Q: The target is a DUF904 domain-containing protein from Bradyrhizobium, with this sequence: MYKDAIIDELRQIELDVVEGEKRLAELEALLINLKRLNEDTAKVHAELEVMRKNQLDREQNRQRLLSLLHP

The starting binder is an antibody Fv with these heavy and light chains: VH: QVELVQSGAEVKKPGESLKISCKGSGYLFAFSDVGWVRQAPGKGLEWMGIIRPGDSDTRYSPSFQGQVTISADKSISTAYLQWSSLKASDTAMYYCARAQRTARGYAIDYWGQGTLVTVSS VL: DIALTQPASVSGSPGQSITISCTGTSSDVRFLNYISWYQQHPGKAPKLMIYEVSKRPSGVSNRFSGSKSGNTASLTISGLQAEDEADYYCSSGSSFHRYIVFGGGTKLTVL

Computed backbone of the complex, before any changes:
């Protein structure tokens, strides 16, 4: 009962981690482009800070759920 | 200075089409999800659906699936909510919202000012 | 699947503390780890007050605090002021399934 709920949540987290990696890669590519064009990067840096923090939080939640399955 | 500016109030008759807009500024529009929320007069907030403007990936609440179309044009930082045939029950305030992904959920940190849609015969 | 139940109304006097509850219908209390709270004055757009149970966005007074216990999340407003009179909504959802659910809302009256 609880293990099924943990497995479902873990599967959702894994997909969110993958999506977060994709969005980070896209935004990092934008940063490289803006630097090449000598354009303002402040908004991209601000968003990268937010995305990186949220991605770290997802990875930590993933580890907590894994530890509940493998005591 | 994030802003979401919506199109103006609309007065329509049943059966008419309508497309309302939400223009985002002060942030990376293509990288933040845009949601739409309905509030009927004197009622609570109802989630309608969400779009990621970067690739137009769209999800609808079951209650609104097939009832409306959510779209975006990232080149002008604008999201849309659209009806093909309005009903009197569509009379409501409609908000667009910037939905920021948290670890597993959303936080709506910025809201548009709302678009009042009145549908009457 | 998930519903959020709020009292229809609460009231308090200036200077008091009040608490608004938000109760989930699921037995999985981890769902409440993602609760956000929104304040809405009449005729205005909602405003984010609390996210992820207890986090305050920049610009929100520390008179507003959030917590959870068991199957209930709570918004507490200390030092109640006349301008706190508004509707308050709790919200939760899944970023993977990309949905949000709102509670029914609570009207706060400041007497």
């Amino acid at each position: 009962m609880y293990k099924d709920a943990i497995i479902d949540e873990l599967r959702q987290i894994e997909l969110d981690v993958v999506e977060g990696e994709k969005r980070l890669a896209e935004l990092e590519a934008l940063l490289i482009n803006l630097k090449r064009l000598n354009e303002d990067t402040a908004k991209v840096h601000a968003e990268l800070e937010v995305m990186r923090k949220n991605q770290l939080d997802r990875e930590q939640n993933r580890q907590r759920l894994l530890s509940l399955l493998h005591p | 200075q994030v802003e979401l500016v919506q199109s103006g109030a609309e007065v329509k008759k049943p059966g008419e089409s309508l497309k309302i807009s939400c223009k985002g500024s002060g942030y990376l529009f293509a990288f933040s999800d845009v949601g739409w929320v309905r509030q009927a007069p004197g009622k609570g907030l109802e989630w309608m659906g969400i779009i990621r403007p970067g690739d137009s990936d769209t999800r609808y609440s079951p209650s609104f699936q097939g009832q409306v179309t959510i779209s975006a044009d990232k080149s002008i930082s604008t999201a849309y909510l659209q009806w093909s045939s309005l009903k009197a029950s569509d009379t409501a305030m409609y908000y667009c919202a910037r939905a920021q992904r948290t670890a597993r959920g959303y936080a709506i940190d910025y809201w548009g000012q709302g678009t009042l849609v009145t549908v009457s015969s | 699947d998930i519903a959020l139940t709020q009292p229809a109304s609460v009231s308090g006097s200036p200077g008091q503390s009040i608490t608004i509850s938000c109760t989930g219908t699921s037995s999985d209390v981890r769902f409440l780890n993602y609760i956000s709270w929104y304040q809405q004055h009449p005729g205005k757009a909602p405003k984010l007050m609390i996210y992820e149970v207890s986090k305050r966005p920049s610009g929100v007074s520390n008179r507003f605090s959030g917590s959870k216990s068991g199957n209930t999340a709570s918004l507490t407003i200390s030092g109640l002021q006349a301008e706190d009179e508004a509707d308050y909504y709790c919200s939760s959802g899944s970023s993977f399934h990309r949905y949000i659910v709102f509670g029914g809302g609570t009207k706060l009256t400041v007497l």

A: Every structure and every effect on binding described here comes from computation, and none from an experiment.

Q: Numbering sequentially along each chain, round one makes heavy A103R, in CDR-H3. Is it beneficial, detrimental or neutral?

A: Detrimental, by prediction. A small methyl group gives way to a long, positively charged side chain. Neither the starting design nor the mutant can be placed reliably on the target, so there are no contacts to explain the loss. The starting design remains the parent sequence, the best so far and the one that receives the next mutation.

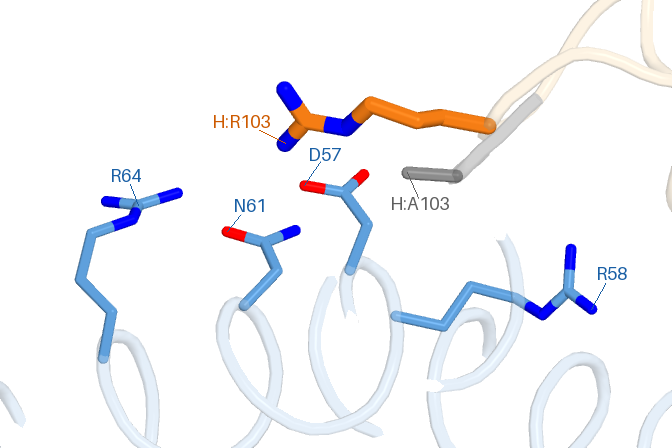
Heavy A103R, with the old side chain in gray, the new one in orange, and target D57, R58, N61 and R64 in blue. Throughout, dashed lines are the polar contacts of just the one model drawn; a bond that most other predictions lack is treated as absent in the text.

Q: Does heavy R104K, next door, strengthen the binder's hold on the target?

A: No, predicted binding stays roughly where it was. The arginine's contacts are unknown because the parent's position is uncertain, and the lysine finds no consistent partner on the target. Both are long and positive, which may be why the exchange matters little. The parent keeps its arginine.

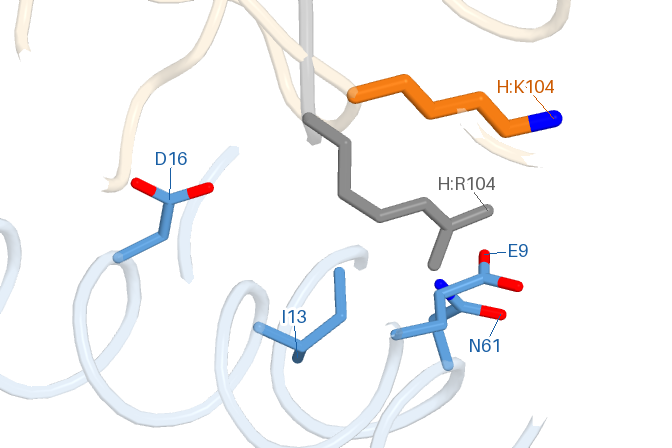
Heavy R104K, shown with target E9, I13, D16 and N61.

Q: Is heavy T102E, in the same loop, bad news for binding?

A: Yes, the prediction is bad news. Glutamate adds length and a negative charge where threonine is compact and neutral. With no trustworthy arrangement of the complex before or after, the cause stays open, and the mutation is dropped.

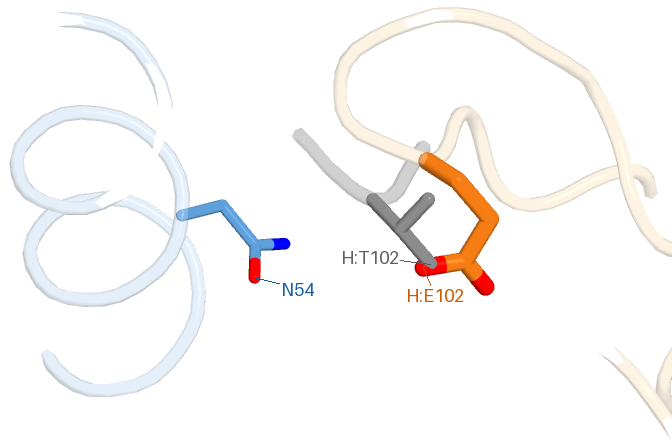
Heavy T102E, shown with target N54.

Q: Does heavy A103L make a better or a worse binder?

A: A worse one, as computed. Again, neither version settles into a reliable position. Since a charged arginine and a hydrophobic leucine both do worse than alanine, this CDR-H3 position may have little room for a large side chain, though that is an inference from the outcomes alone. Alanine stays.

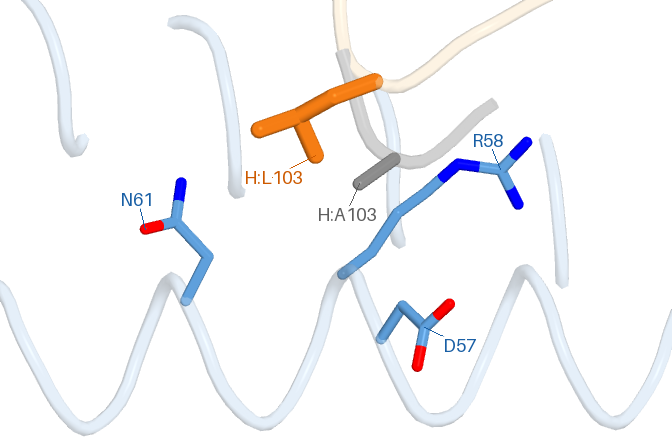
Heavy A103L, shown with target D57, R58 and N61.

Q: Which label fits heavy T102I: beneficial, detrimental or neutral?

A: Detrimental to predicted binding. Isoleucine keeps threonine's branching near the backbone but is larger and lacks the hydroxyl. The complex is still too uncertain for contacts to explain anything. Taken with the glutamate result, this suggests that a small, neutral, polar residue suits the position. The parent sequence is unchanged.

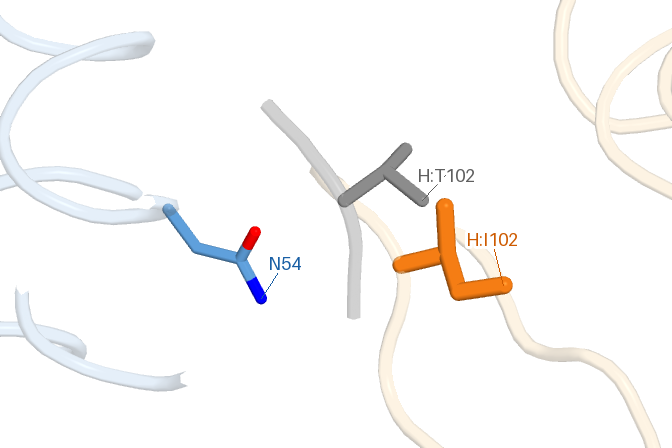
Heavy T102I, shown with target N54.

Q: Round six moves to CDR-H2 with heavy G54K. Does it strengthen binding?

A: Yes, predicted binding is much stronger. The glycine version has no dependable placement, whereas the mutant sits against the target's helices with its lysine resting on target E26. The charges are complementary, but the modelled contact is packing rather than a salt bridge. The gain may come from having a side chain that reaches the glutamate, or from steadying the loop by replacing a flexible glycine. This mutant becomes the parent sequence.

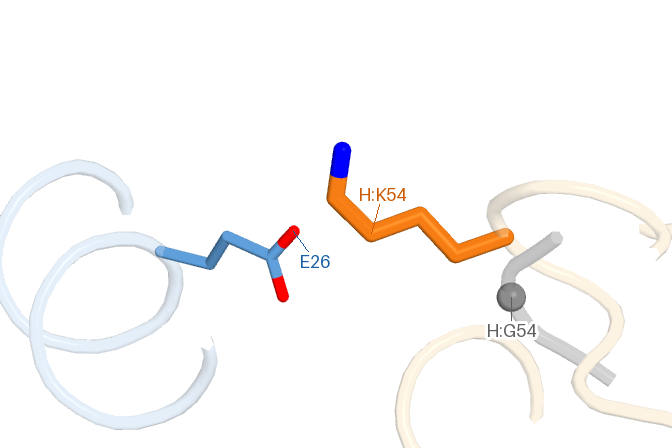
Heavy G54K, shown with target E26.

Q: On that parent, is heavy L28Y in CDR-H1 bad news?

A: Neither good nor bad, according to the prediction. Leucine lies against target L27, V44 and E47. Tyrosine keeps target V44 and exchanges the others for target L30 and K43. This partly hydrophobic patch seems to accept either an aliphatic or an aromatic side chain, with one set of contacts standing in for the other. Leucine is retained.

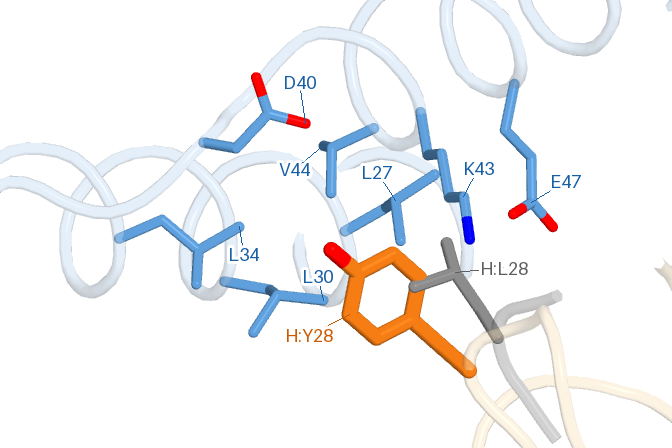
Heavy L28Y, shown with target L27, L30, L34, D40, K43, V44 and E47.

Q: Does light F96M, in CDR-L3, give a better or a worse binder?

A: Neither; it is expected to be comparable. Phenylalanine touches target L15 and D16, while methionine touches only L15. Hydrophobic contact with that leucine may be the useful part, and a flexible methionine can supply it about as well as a ring. The mutation is not carried forward.

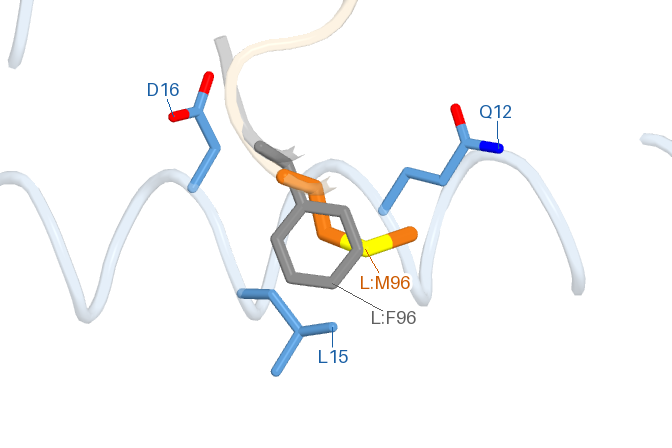
Light F96M, shown with target Q12, L15 and D16.

Q: How would you label heavy D33L, in CDR-H1: beneficial, detrimental or neutral?

A: Detrimental, in the prediction. Aspartate forms a salt bridge with target R23, and leucine, similar in size but uncharged, makes no lasting contact. The bridge from heavy D55 to target K22 also disappears. Some close approaches between positive charges go too, but that relief apparently does not pay for the lost bridges. Aspartate stays.

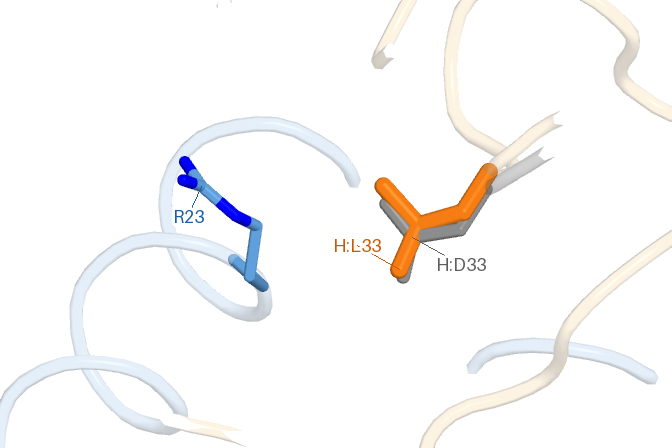
Heavy D33L, shown with target R23.

Q: Does heavy F31K, in the same loop, tighten the hold on the target?

A: No, predicted binding gets much weaker. The phenylalanine ring nestles against target E26, L27 and L30, neighbors on one face of a helix. With lysine there, the binder can no longer be placed with confidence. A charged side chain is a poor cover for leucines, so the ring probably serves as a hydrophobic anchor. The parent keeps it.

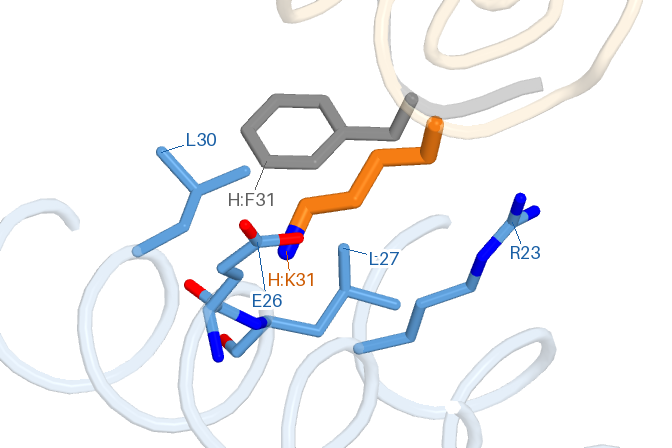
Heavy F31K, laid onto the parent's pose and shown with target R23, E26, L27 and L30.

Q: Heavy R101E reverses a charge in CDR-H3. Is that bad news?

A: Yes, very bad news for computed binding. Arginine forms a salt bridge with target D16, hydrogen bonds to that residue's backbone, and lies along target E19 and R23, although this brings it near the positive charges of target R23 and R58. Glutamate forms salt bridges with both of those arginines and keeps a backbone hydrogen bond to target N54, but gives up target D16.

The neighbors shift as well: heavy D33 loses its bridge to target R23, and heavy R52 switches its bridge from target E26 to E19. The original network is probably worth more than the new pairings, so a nearby like charge is not sufficient reason to reverse a residue's charge. Arginine stays.

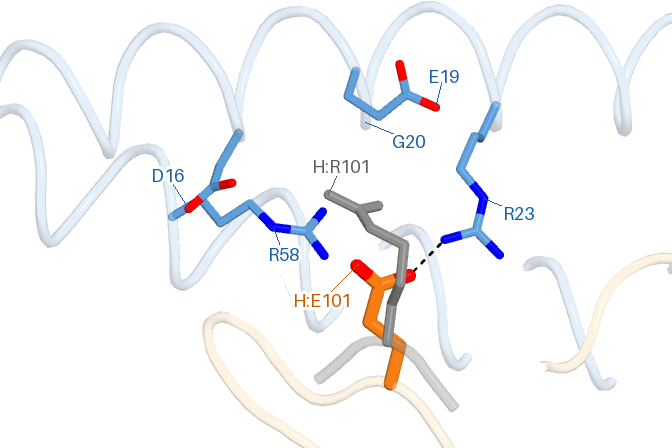
Heavy R101E, shown with target D16, E19, G20, R23 and R58.

Q: Light R98E reverses a charge in CDR-L3. Is the binder better or worse?

A: Neither; predicted binding is comparable. The arginine sits near target R23, positive beside positive, and the glutamate has no stable contact. Removing that possible repulsion creates no salt bridge in return, and the position seems to contribute little either way. The parent sequence stands.

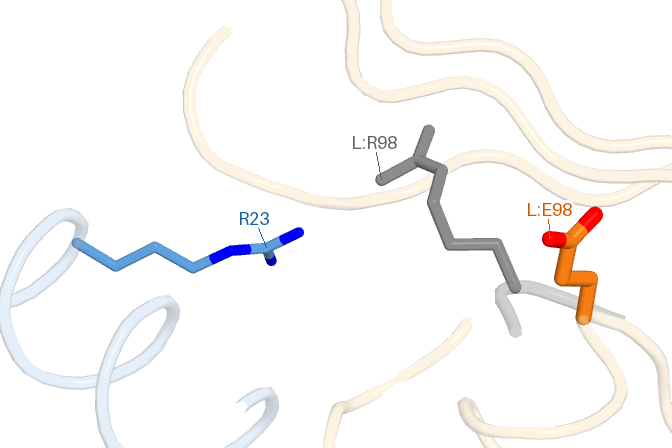
Light R98E, shown with target R23.

Q: Is the adjacent light H97N beneficial, detrimental or neutral?

A: Neutral, as modelled. Histidine only grazes target Q12, and asparagine holds on to nothing, while light F96 picks up contact with that glutamine. This looks like a minor adjustment at the rim of the interface, and it is not kept.

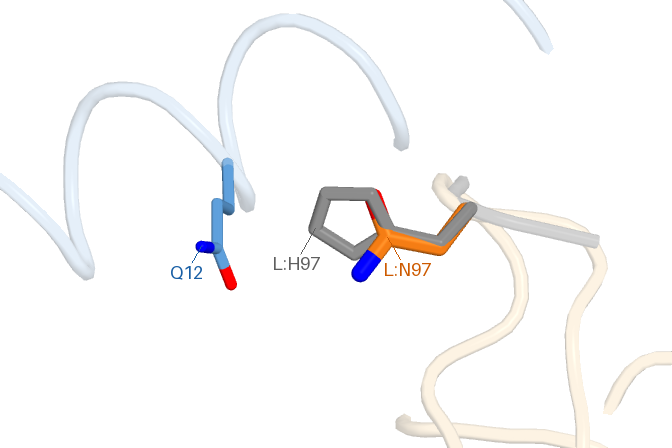
Light H97N, shown with target Q12.

Q: Back in CDR-H2, does heavy R52Y strengthen binding?

A: Yes, it is predicted to strengthen it. Arginine makes a salt bridge with target E26 and lies against target R23, but holds its charge close to both K22 and R23 of the target. Tyrosine preserves the packing on R23 and reaches E26 through a hydrogen bond. The likely benefit is that it engages the same partners without the repulsion. The parent sequence now carries heavy R52Y along with heavy G54K.

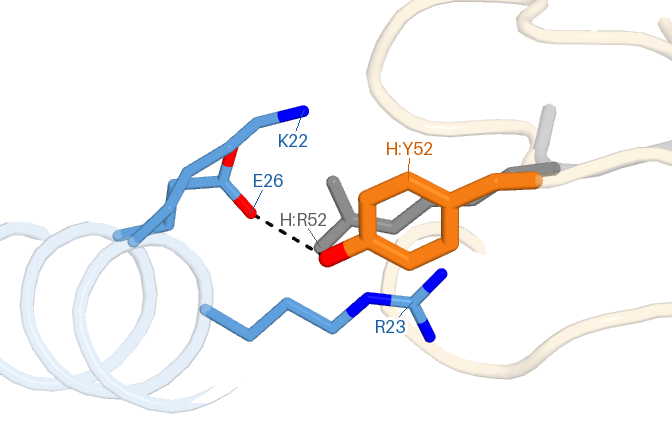
Heavy R52Y, shown with target K22, R23 and E26.

Q: Is heavy K54N bad news for this parent?

A: No, the predicted effect is neither good nor bad. Lysine's packing against target E26 is replaced by a hydrogen bond from asparagine to the same residue. A positive charge therefore seems unnecessary here, and the earlier gain more plausibly reflects contact with that glutamate or the removal of glycine. Lysine remains.

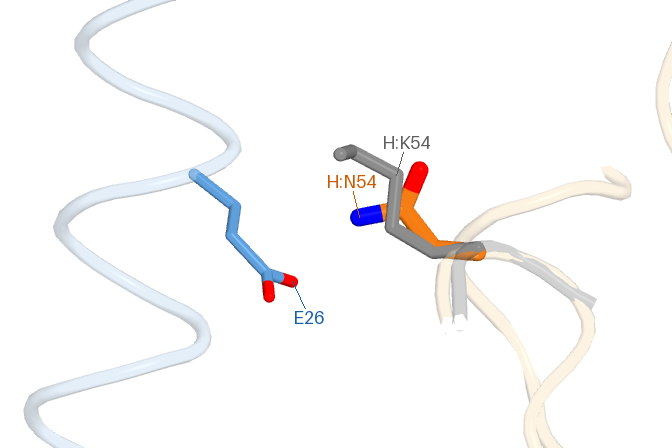
Heavy K54N, shown with target E26.

Q: Does heavy R104F, in CDR-H3, make the binder better or worse?

A: Neither; computed binding stays comparable. Arginine has no regular partner on the target, whereas phenylalanine settles against target I13, R58 and N61. The contacts do not explain why this extra packing brings no gain. The parent keeps arginine.

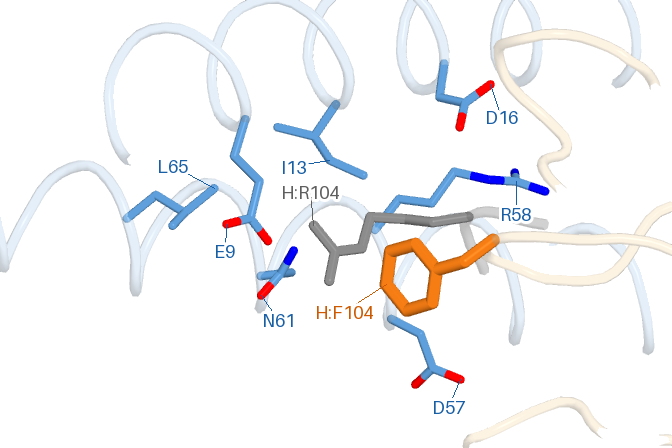
Heavy R104F, shown with target E9, I13, D16, D57, R58, N61 and L65.

Q: Choose a label for heavy D33G: beneficial, detrimental or neutral.

A: Strongly detrimental, by prediction. The salt bridge to target R23 vanishes with the side chain, and glycine offers no contact in its place. It may also loosen CDR-H1. The mutation is dropped.

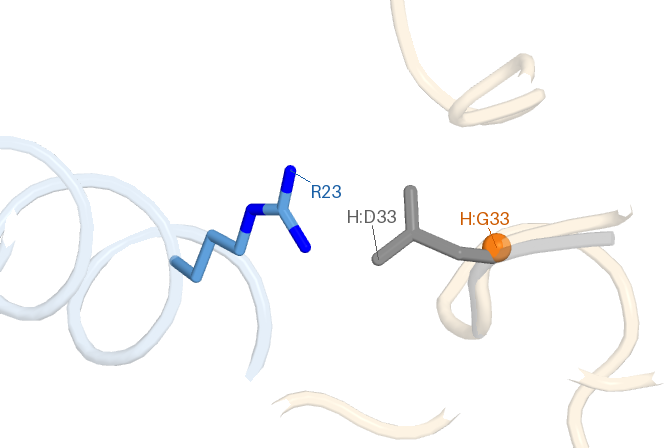
Heavy D33G, shown with target R23.

Q: Does heavy D33A strengthen the binder's hold?

A: No, binding is expected to be much weaker. Alanine also loses the bridge to target R23 and gains no contact. It lacks glycine's flexibility, so the missing carboxylate is the simplest explanation common to leucine, glycine and alanine. The smaller residues cost more, but leucine is compared with an earlier parent, so size may not be the reason. Aspartate stays.

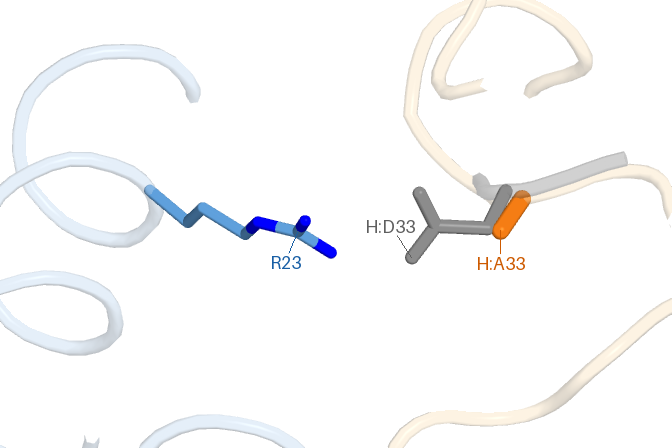
Heavy D33A, shown with target R23.

Q: Which design comes out best overall?

A: The one carrying heavy R52Y and G54K. It is predicted to bind far better than the starting design, and its interface is modelled with confidence. Its sequence is: VH: QVELVQSGAEVKKPGESLKISCKGSGYLFAFSDVGWVRQAPGKGLEWMGIIYPKDSDTRYSPSFQGQVTISADKSISTAYLQWSSLKASDTAMYYCARAQRTARGYAIDYWGQGTLVTVSS VL: DIALTQPASVSGSPGQSITISCTGTSSDVRFLNYISWYQQHPGKAPKLMIYEVSKRPSGVSNRFSGSKSGNTASLTISGLQAEDEADYYCSSGSSFHRYIVFGGGTKLTVL

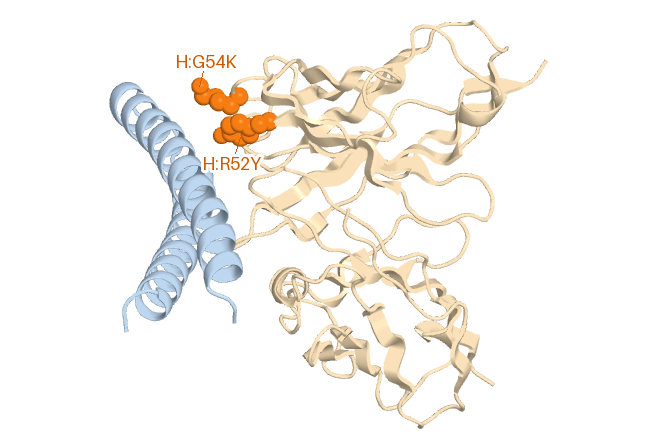
The whole final complex, with the target in pale blue, the binder in pale orange, and the side chains from heavy R52Y and G54K as orange spheres.

Q: What does this target want from a binder?

A: The predictions favor a binder that meets the helical surface around target D16, R23, E26, L27 and L30. Three heavy positions appear to carry the interface: a hydrophobic ring at F31 to cover the leucines, a carboxylate at D33 to pair with target R23, and an arginine at R101 to hold target D16. In CDR-H2, they favor a neutral, hydrogen-bonding tyrosine at heavy 52 and a side chain that reaches target E26 at heavy 54, where lysine and asparagine serve alike.

They also favor compact residues at heavy T102 and A103, which in the final model make a backbone hydrogen bond to target R58 and touch target D57, respectively, although the mutations there come from uncertain complexes. Heavy 28 and 104 and light 96, 97 and 98 tolerate the substitutions tried without gaining from them.

The predictions argue against putting a charge on the hydrophobic anchor at heavy 31, removing the acid at heavy 33, reversing the charge at heavy 101, leaving glycine at heavy 54, or crowding target K22 and R23 with a positive residue at heavy 52.